A binder to this site on the Acidobacteriota 4a-hydroxytetrahydrobiopterin dehydratase had to cover a mostly helical surface where aliphatic side chains lay beside arginines, glutamates and a lysine. The chemical problem was to bury the nonpolar groups without stranding the charges away from water or a partner. Every structure and outcome described here was computed, and none was measured.

Target: MTWIEKDNALEREIRTPDFLSAFNLVSRLVAPAEALNHHPDVAFGWGYVRIRLTTHDAGGLTDKDRTLAARIDEAIKPFAG

Starting antibody Fv: VH: DVQLQESGPSLVKPSQTLSLTCSVTGDSSNLLLWSWIRKFPGNRLEYMGYVLLNGFPEYNPSLKSRISITRDTSKNQYYLDLNSVTTEDTATYYCANLSKGYWGQGTLVTVSA VL: DIVLTQSPATLSVTPGNSVSLSCRASQSVDLLLHWYQQKSHESPRLLIKATDERMSGIPSRFSGSGSGTDFTLSINSVETEDFGMYFCQQAFTDPYTFGGGTKLEIK

A model of the two together, with the target as the first chain:
């Protein structure tokens, strides 16, 4: 499974070759988030990006989280193969 | 409160590089993503690509070999360079922030010998 | 690339009547479908974002609906200022693409 539902959130981790690749992947998340006006929590470092989607004022998952997850999958296809 | 203005030549010869500038005024401090879109004769719109404030670009694959979108944050300007133009590149060119719906007025560029 | 097919190509209407404009996508774009209006000699104006989110300043007679591959822009009680071109645009997959437009004109 690409996205894991955990603690009222959707989570995904992507492995990257290095820190620059991780940073470039995070940069690709900006357009999806802005298009939906819904923004992920992101952590990244050398070799990884971790993405967490939830709707804080709803206290859990909403349709915006699911739409953003699908949009992110489209945006990172070239990285994830 | 945010205004976008395209500038550059209105006539470009085939095989040359089309270069346009988008000048942004007003309070744009929260706007991170700047796009170029063109409208061909016959009302067909084509998304060309964007640049983030940090310089990260993404381009329409159909243009990837010919396009460069860059910025100068000190001037609050965003640039389009399209290499090796043909008459098929004749269009009205717009800069935009699509997330907020801010568009420039558009500038017609004609590619002709 | 995702192809957006708008219908009808031209829609003639008497002011006061209501209309619906169709946009169909060649594959699912989820909810990430936007609607623009463009009048002669003007830049595009964003009306509806993400299927049904009306932008600030857009009259309430404009509304959007749909999901996946079928989307509709509705204009209740068309006013003379509404005549012009209407485009849909998908923001789900790269590159973004636009529909061919519907021309709304006075009957």
């Amino acid at each position: 499974m690409t996205w894991i539902e955990k603690d009222n959130a959707l989570e995904r981790e992507i492995r990257t070759p290095d820190f620059l690749s991780a940073f470039n992947l995070v940069s690709r998340l900006v357009a999806p988030a802005e298009a939906l006006n819904h923004h992920p929590d992101v952590a990244f470092g050398w070799g990884y990006v971790r993405i967490r989607l939830t709707t804080h004022d709803a206290g859990g998952l909403t349709d915006k989280d699911r739409t953003l997850a699908a949009r992110i999958d489209e945006a990172i296809k070239p990285f994830a193969g | 409160d945010v205004q976008l203005q395209e500038s550059g030549p209105s006539l470009v010869k085939p095989s040359q590089t089309l270069s346009l500038t988008c000048s942004v005024t007003g309070d744009s401090s929260n706007l991170l993503l700047w796009s170029w879109i063109r409208k061909f004769p016959g009302n067909r719109l084509e998304y060309m690509g964007y640049v983030l404030l940090n310089g990260f670009p993404e381009y329409n694959p159909s243009l990837k070999s010919r396009i460069s979108i860059t910025r100068d944050t000190s001037k609050n300007q965003y640039y389009l360079d399209l290499n090796s133009v043909t008459t098929e590149d004749t269009a009205t060119y717009y800069c935009a922030n699509l997330s907020k719906g801010y568009w420039g007025q558009g500038t017609l560029v004609t590619v002709s010998a | 690339d995702i192809v957006l097919t708008q219908s009808p190509a031209t829609l003639s209407v008497t002011p006061g009547n209501s209309v619906s404009l169709s946009c169909r996508a060649s594959q699912s774009v989820d909810l990430l479908l936007h609607w623009y209006q463009q009048k002669s000699h003007e830049s595009p104006r964003l009306l509806i974002k993400a299927t049904d989110e009306r932008m600030s300043g857009i009259p309430s007679r404009f509304s959007g609906s749909g999901s996946g591959t079928d989307f509709t822009l509705s204009i209740n009680s068309v006013e003379t200022e509404d005549f012009g071109m209407y485009f849909c645009q998908q923001a789900f997959t790269d590159p973004y693409t636009f529909g061919g437009g519907t021309k709304l004109e006075i009957k």

Antibody residues are labelled HC (heavy chain) or LC (light chain) and numbered sequentially along each chain; unlabelled residues belong to the target. Each candidate was made from the best design so far, the incumbent, and compared with it.

Candidate 1 combined HC Asn54 to Gly with LC Leu32 to Tyr, and predicted affinity fell. The tyrosine, in CDR-L1, kept leucine's contacts and added packing and a backbone hydrogen bond with Pro32. In CDR-H2, however, HC Tyr50 lost Ala31 and HC Phe56 lost Ser27 and Arg28, perhaps because glycine loosened that loop.

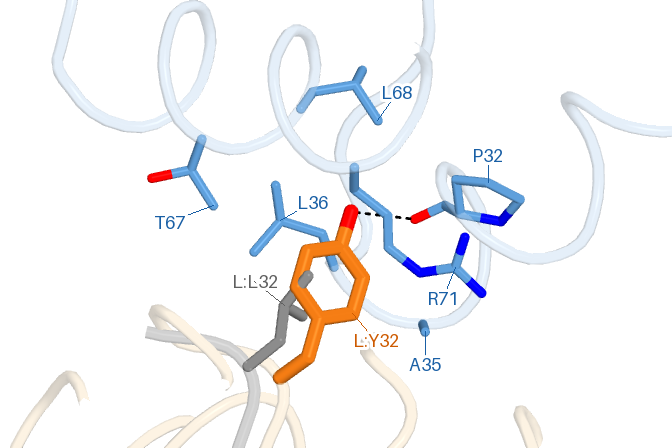
LC Leu32 to Tyr, old side chain gray and new orange, with target Pro32, Ala35 and Arg71 in blue. Here and below, any dashes link polar atoms that lie close in one sampled model; the text follows the consensus of the predictions, so the two can differ.

With HC Leu53 to Val, LC Asp30 to Tyr and LC Leu32 to Tyr, computed binding went up, making candidate 2 the incumbent. LC Tyr32 again bonded to the Pro32 backbone while covering Ala35, Leu36, Thr67 and Arg71, a role suited to a ring tipped with a hydroxyl. LC Tyr30 traded aspartate's hydrogen bond to Thr67 for packing across Thr67 and Ala70. HC position 53 stayed out of contact. The contrast with candidate 1 cast suspicion on the glycine.

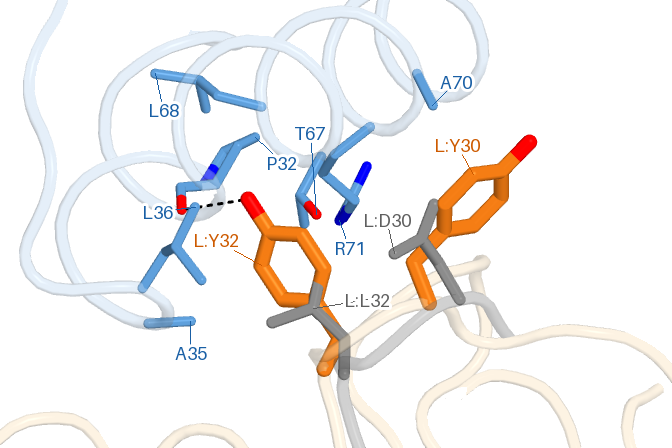
LC Leu32 to Tyr and LC Asp30 to Tyr, with Pro32, Thr67 and Ala70.

Candidate 3 carried HC Leu98 to Ala and LC Ala91 to Leu; predicted affinity rose, and both were kept. In CDR-L3, LC Leu91 retained its backbone hydrogen bond to Arg71 and now reached Ala35, plausibly filling space over that small side chain. LC Thr93 and LC Tyr96 gained hydrogen bonds to Glu74 and Arg71, respectively. HC position 98 had no stable contact before or after.

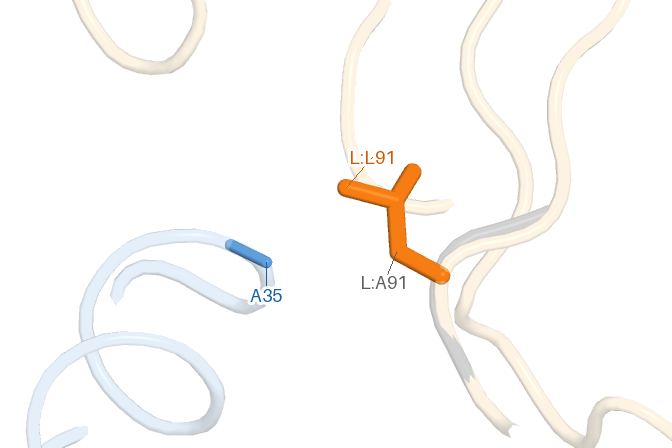
LC Ala91 to Leu beside Ala35.

HC Asn30 to Gly, HC Leu32 to Ile, LC Lys49 to Phe and LC Pro95 to His were together expected to enhance affinity, so candidate 4 took over. HC Ile32 made a new nonpolar contact with Val30. In the framework, LC Phe49 lay against Asn37, giving up lysine's hydrogen bond to the Glu34 backbone. The other two positions stayed off the target. LC Asp94 gained salt bridges to Arg28 and Arg71, while the two hydrogen bonds gained in candidate 3 disappeared. No single mutation could be credited.

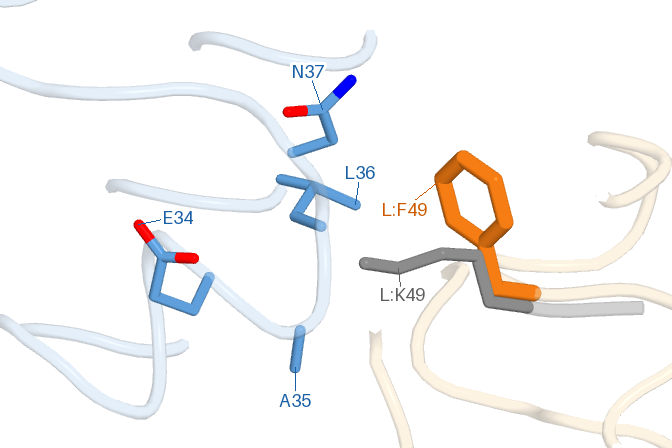
LC Lys49 to Phe near Glu34 and Asn37.

Candidate 5 brought HC Leu33 to Tyr, HC Ser99 to Tyr, LC Ala50 to Ile and LC Leu91 to Glu, and computed binding went down sharply. HC Tyr99 and LC Ile50 reached Ala35, but LC Glu91 lost it, and HC Tyr33 lost leucine's hold on Ala31. Crowding, or a carboxylate beside this nonpolar patch, may have been responsible.

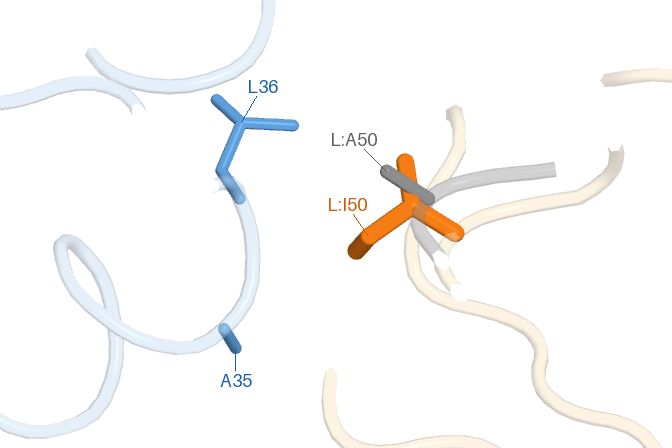
LC Ala50 to Ile with Ala35 and Leu36.

After LC Tyr32 to Arg, LC Thr93 to Val and LC Asp94 to Thr in candidate 6, predicted affinity fell steeply. The complex could not be modelled reliably, leaving the new contacts unknown. Adding a positive charge and removing a negative one near Arg71 was a possible cause.

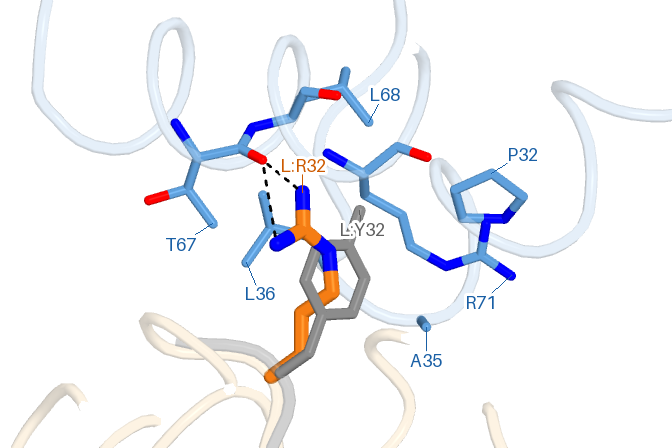
LC Tyr32 to Arg with Pro32, Leu36 and Arg71.

Candidate 7, LC Tyr30 to Lys with LC Tyr32 to Gln, was expected to reduce affinity greatly. LC Lys30 kept only Ala70, and LC Gln32 kept only Thr67, losing the bond to Pro32. Flexible polar chains apparently could not replace the two broad rings.

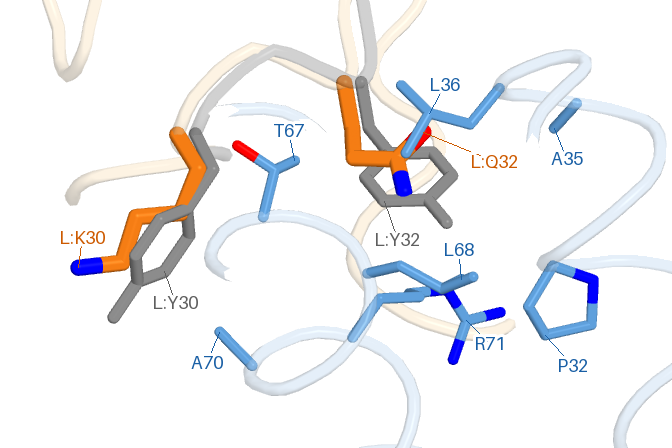
LC Tyr32 to Gln and LC Tyr30 to Lys, with Pro32, Thr67 and Ala70.

In candidate 8, HC Tyr50 to Asp and LC Leu31 to Asp sent computed binding down. The first gave up Ala31, the second only grazed Thr67, and LC Tyr30 also slipped off Thr67. Aspartate was probably too short and too strongly hydrated for these packing roles.

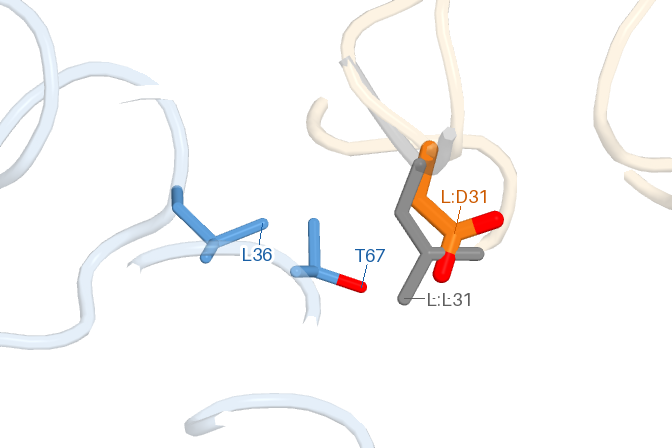
LC Leu31 to Asp near Leu36 and Thr67.

Candidate 9 paired HC Leu52 to Glu with LC Leu91 to Phe, and predicted affinity fell far. The phenylalanine preserved leucine's contacts. The glutamate formed a salt bridge with Arg28 but abandoned Ser27 and Val30, and neighbouring HC Tyr50 and HC Phe56 lost packing too. The ion pair seemed a poor exchange, although the larger LC ring may also have cost something.

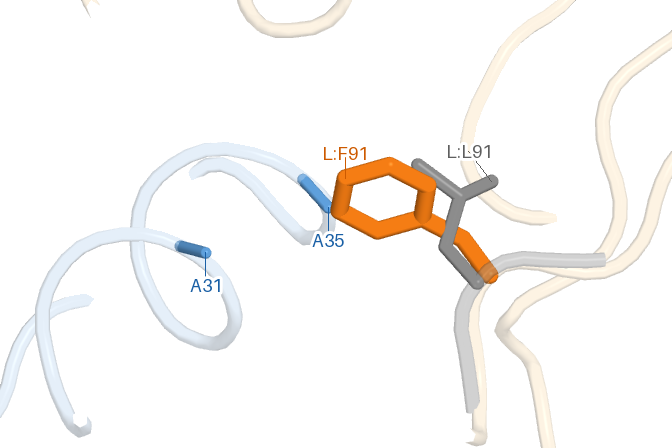
LC Leu91 to Phe with Ala31 and Ala35.

With HC Leu33 to Asn, LC Leu31 to Tyr and LC Asp94 to Ser, computed binding for candidate 10 went down heavily. The original residues had contacted Ala31, Thr67 and the two arginines, respectively. No dependable binding geometry emerged, so new contacts could not explain the drop.

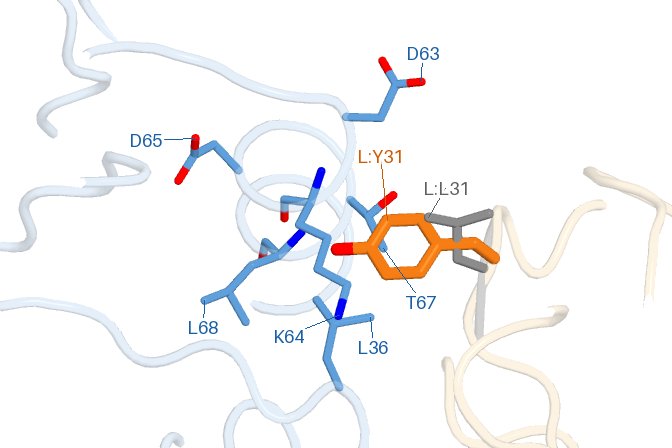
LC Leu31 to Tyr laid onto the incumbent's pose, with Leu36, Lys64 and Thr67.

Candidate 11 introduced HC Lys100 to Leu, LC Phe49 to Trp and LC Thr93 to Asn, and predicted affinity fell markedly. Tryptophan kept Asn37 and added Leu36, while asparagine still met Glu74. The losses were lysine's glancing contact with Glu34 and the packing of LC Tyr30 against Thr67, which hardly accounted for so large a fall.

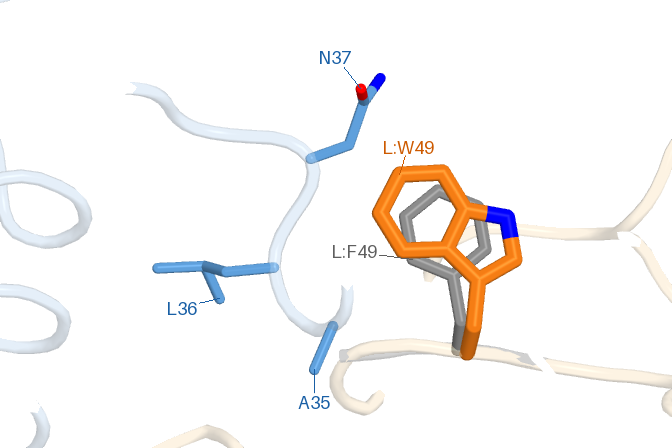
LC Phe49 to Trp beside Leu36 and Asn37.

LC Phe92 to Lys and LC Tyr96 to Phe, in candidate 12, were expected to reduce affinity substantially. Lysine kept the backbone hydrogen bond to Arg71 but lost the ring's packing on Ala70 and Arg71, and put like charges close together. LC position 96 remained marginal, making the lysine the likelier cause.

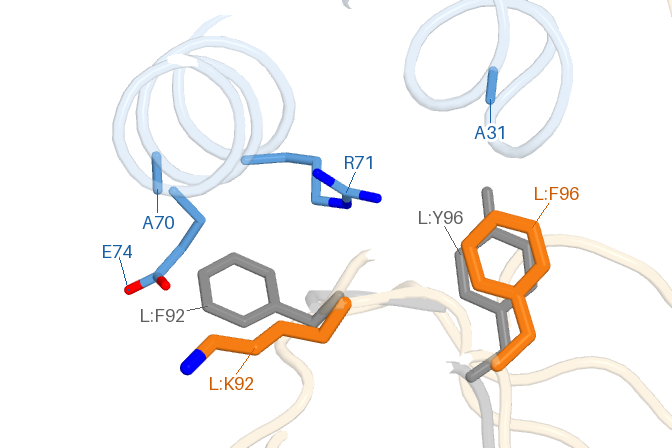
LC Phe92 to Lys and LC Tyr96 to Phe, with Ala70, Arg71 and Glu74.

For candidate 13, HC Phe56 to Ile and LC Ala50 to Val, computed binding went down. Valine touched Leu36 as alanine had. The phenyl ring had spanned Asn24, Ser27 and Arg28, whereas isoleucine merely brushed the first two, suggesting that this stretch of helix suited a wide, flat partner.

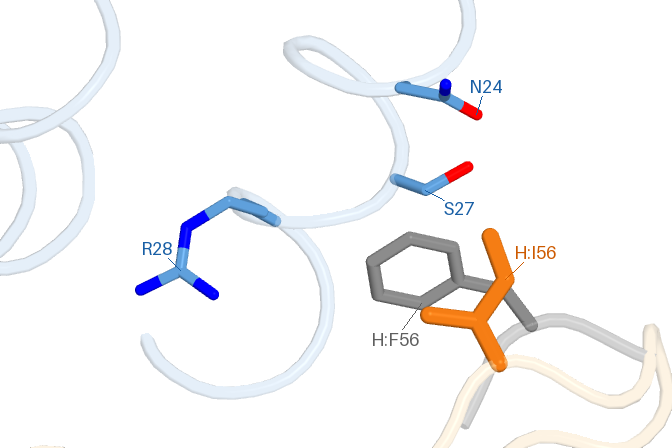
HC Phe56 to Ile with Asn24, Ser27 and Arg28.

Candidate 14, HC Glu58 to Asp plus LC Phe49 to Tyr, left predicted affinity about level, and the incumbent stayed. The shorter acid still paired with Arg28. Tyrosine added a hydrogen bond to Asn37 without evident benefit, perhaps because it only replaced bonds to water.

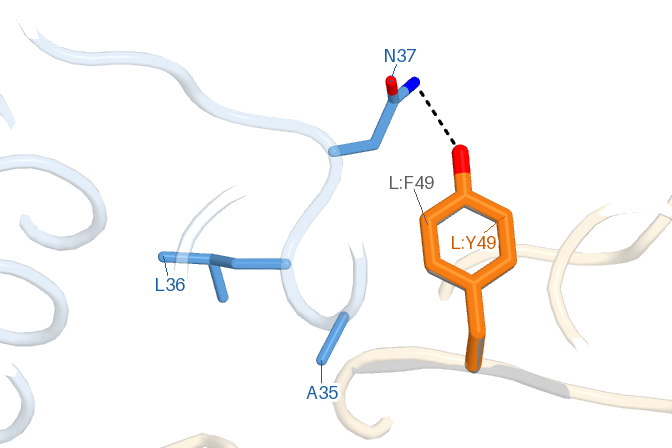
LC Phe49 to Tyr near Leu36 and Asn37.

With LC Tyr32 to Trp and LC Glu53 to Gln in candidate 15, computed binding went far down. Tryptophan gained Leu68 and hydrogen bonds to Thr67, but lost Ala35 and the bond to the Pro32 backbone. Neutral glutamine could not maintain the CDR-L2 salt bridge to Lys64. Either mutation could have dominated.

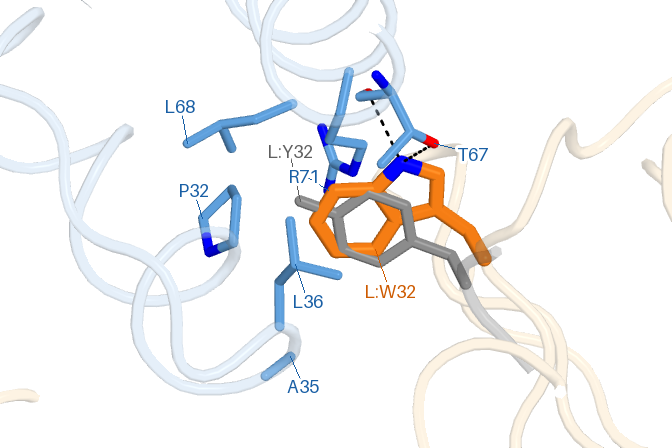
LC Tyr32 to Trp with Pro32, Thr67 and Leu68.

Candidate 16 carried LC His34 to Arg and LC Asp94 to Ser; predicted affinity was essentially unchanged, and neither was adopted. Histidine's packing on Ala35 faded, and aspartate's salt bridges to Arg28 and Arg71 vanished. Those bridges were apparently worth little, unless the arginine compensated in some unseen way.

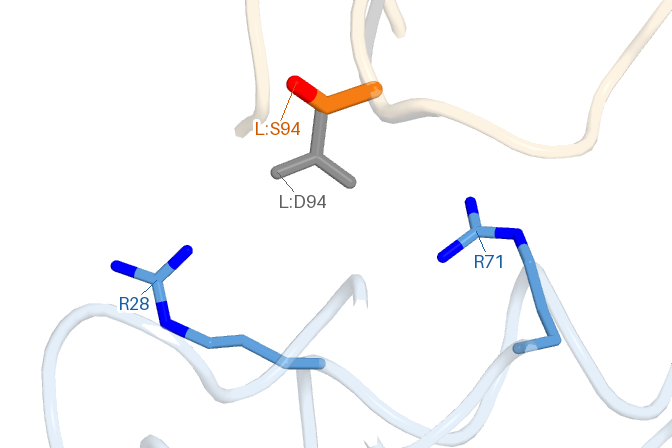
LC Asp94 to Ser with Arg28 and Arg71.

LC Tyr30 to Met, LC Leu31 to Ile and LC Leu91 to Ala were expected to reduce affinity strongly in candidate 17. The first two retained their partners, and isoleucine added Leu36. The return to alanine lost the Ala35 contact, consistent with candidate 3, though packing on Pro32, Leu36 and Glu74 was also lost elsewhere.

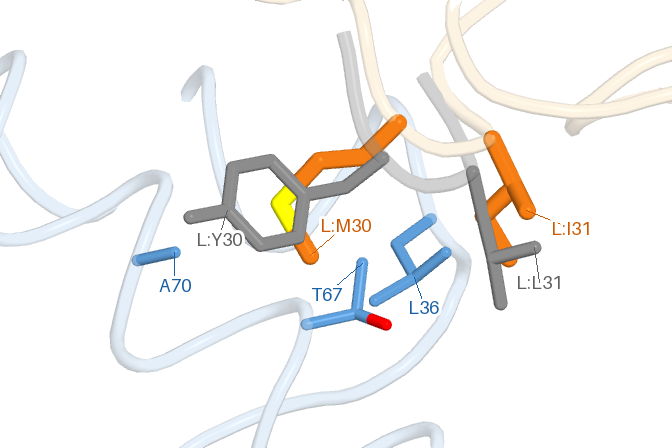
LC Tyr30 to Met and LC Leu31 to Ile, with Leu36, Thr67 and Ala70.

Candidate 18 combined HC Asn54 to Gln, HC Phe56 to Met, LC Leu91 to Gln and LC Phe92 to Ile, and predicted affinity fell sharply. HC position 54 remained peripheral. HC Met56 held only Asn24, LC Gln91 lost Ala35, and LC Ile92 kept only packing on Arg71. Thinner coverage by both chains was the likely explanation.

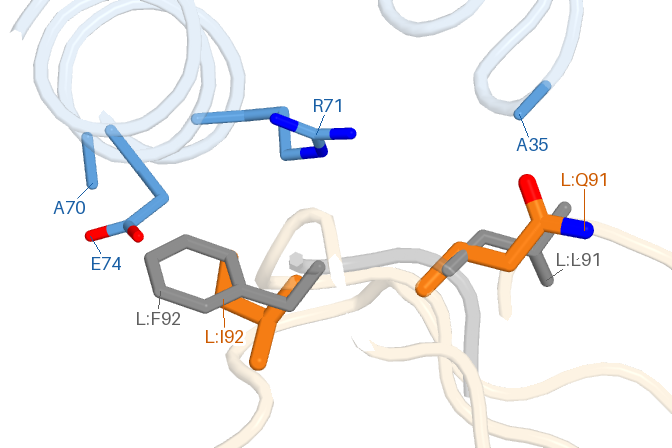
LC Phe92 to Ile and LC Leu91 to Gln, with Ala35, Ala70, Arg71 and Glu74.

The best design overall was candidate 4, which also carried the mutations of candidates 2 and 3. Its predicted affinity was far above that of the starting antibody, and its interface was modelled with confidence.

Final design: VH: DVQLQESGPSLVKPSQTLSLTCSVTGDSSGLILWSWIRKFPGNRLEYMGYVLVNGFPEYNPSLKSRISITRDTSKNQYYLDLNSVTTEDTATYYCANASKGYWGQGTLVTVSA VL: DIVLTQSPATLSVTPGNSVSLSCRASQSVYLYLHWYQQKSHESPRLLIFATDERMSGIPSRFSGSGSGTDFTLSINSVETEDFGMYFCQQLFTDHYTFGGGTKLEIK

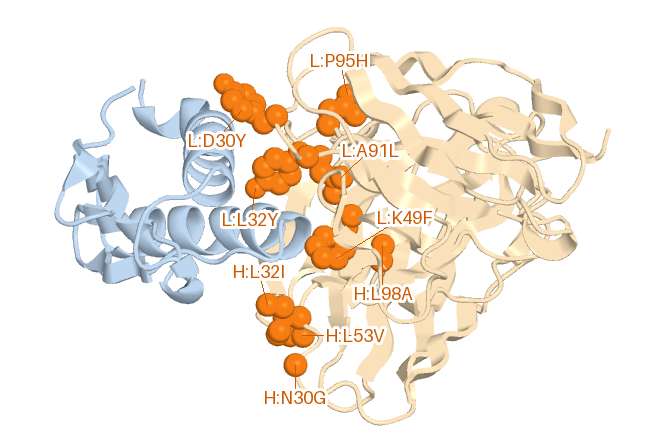
The final complex, target pale blue and antibody pale orange, with side chains that differ from the start as orange spheres.

Because mutations always came in groups, preferences at single positions remained inferences. The predictions favored aromatic coverage of the helices: LC Tyr32 between Pro32 and Arg71 with its hydrogen bond to the target backbone, LC Tyr30 over Thr67 and Ala70, LC Phe92 along Ala70, Arg71 and Glu74, and HC Phe56 across Asn24, Ser27 and Arg28. They also favored nonpolar packing on Val30 and Ala31 from HC Ile32, HC Leu33, HC Tyr50 and HC Leu52, on Ala35 from LC Leu91, and on Thr67 from LC Leu31.

Either Phe or Tyr served at LC position 49, and either acid at HC position 58 opposite Arg28. LC Glu53 opposite Lys64 seemed worth keeping, while LC Asp94 looked dispensable. The predictions disfavored replacing packing residues with charged or small polar ones, putting positive charge at LC positions 32 or 92 beside Arg71, and giving up broad contact for an extra salt bridge.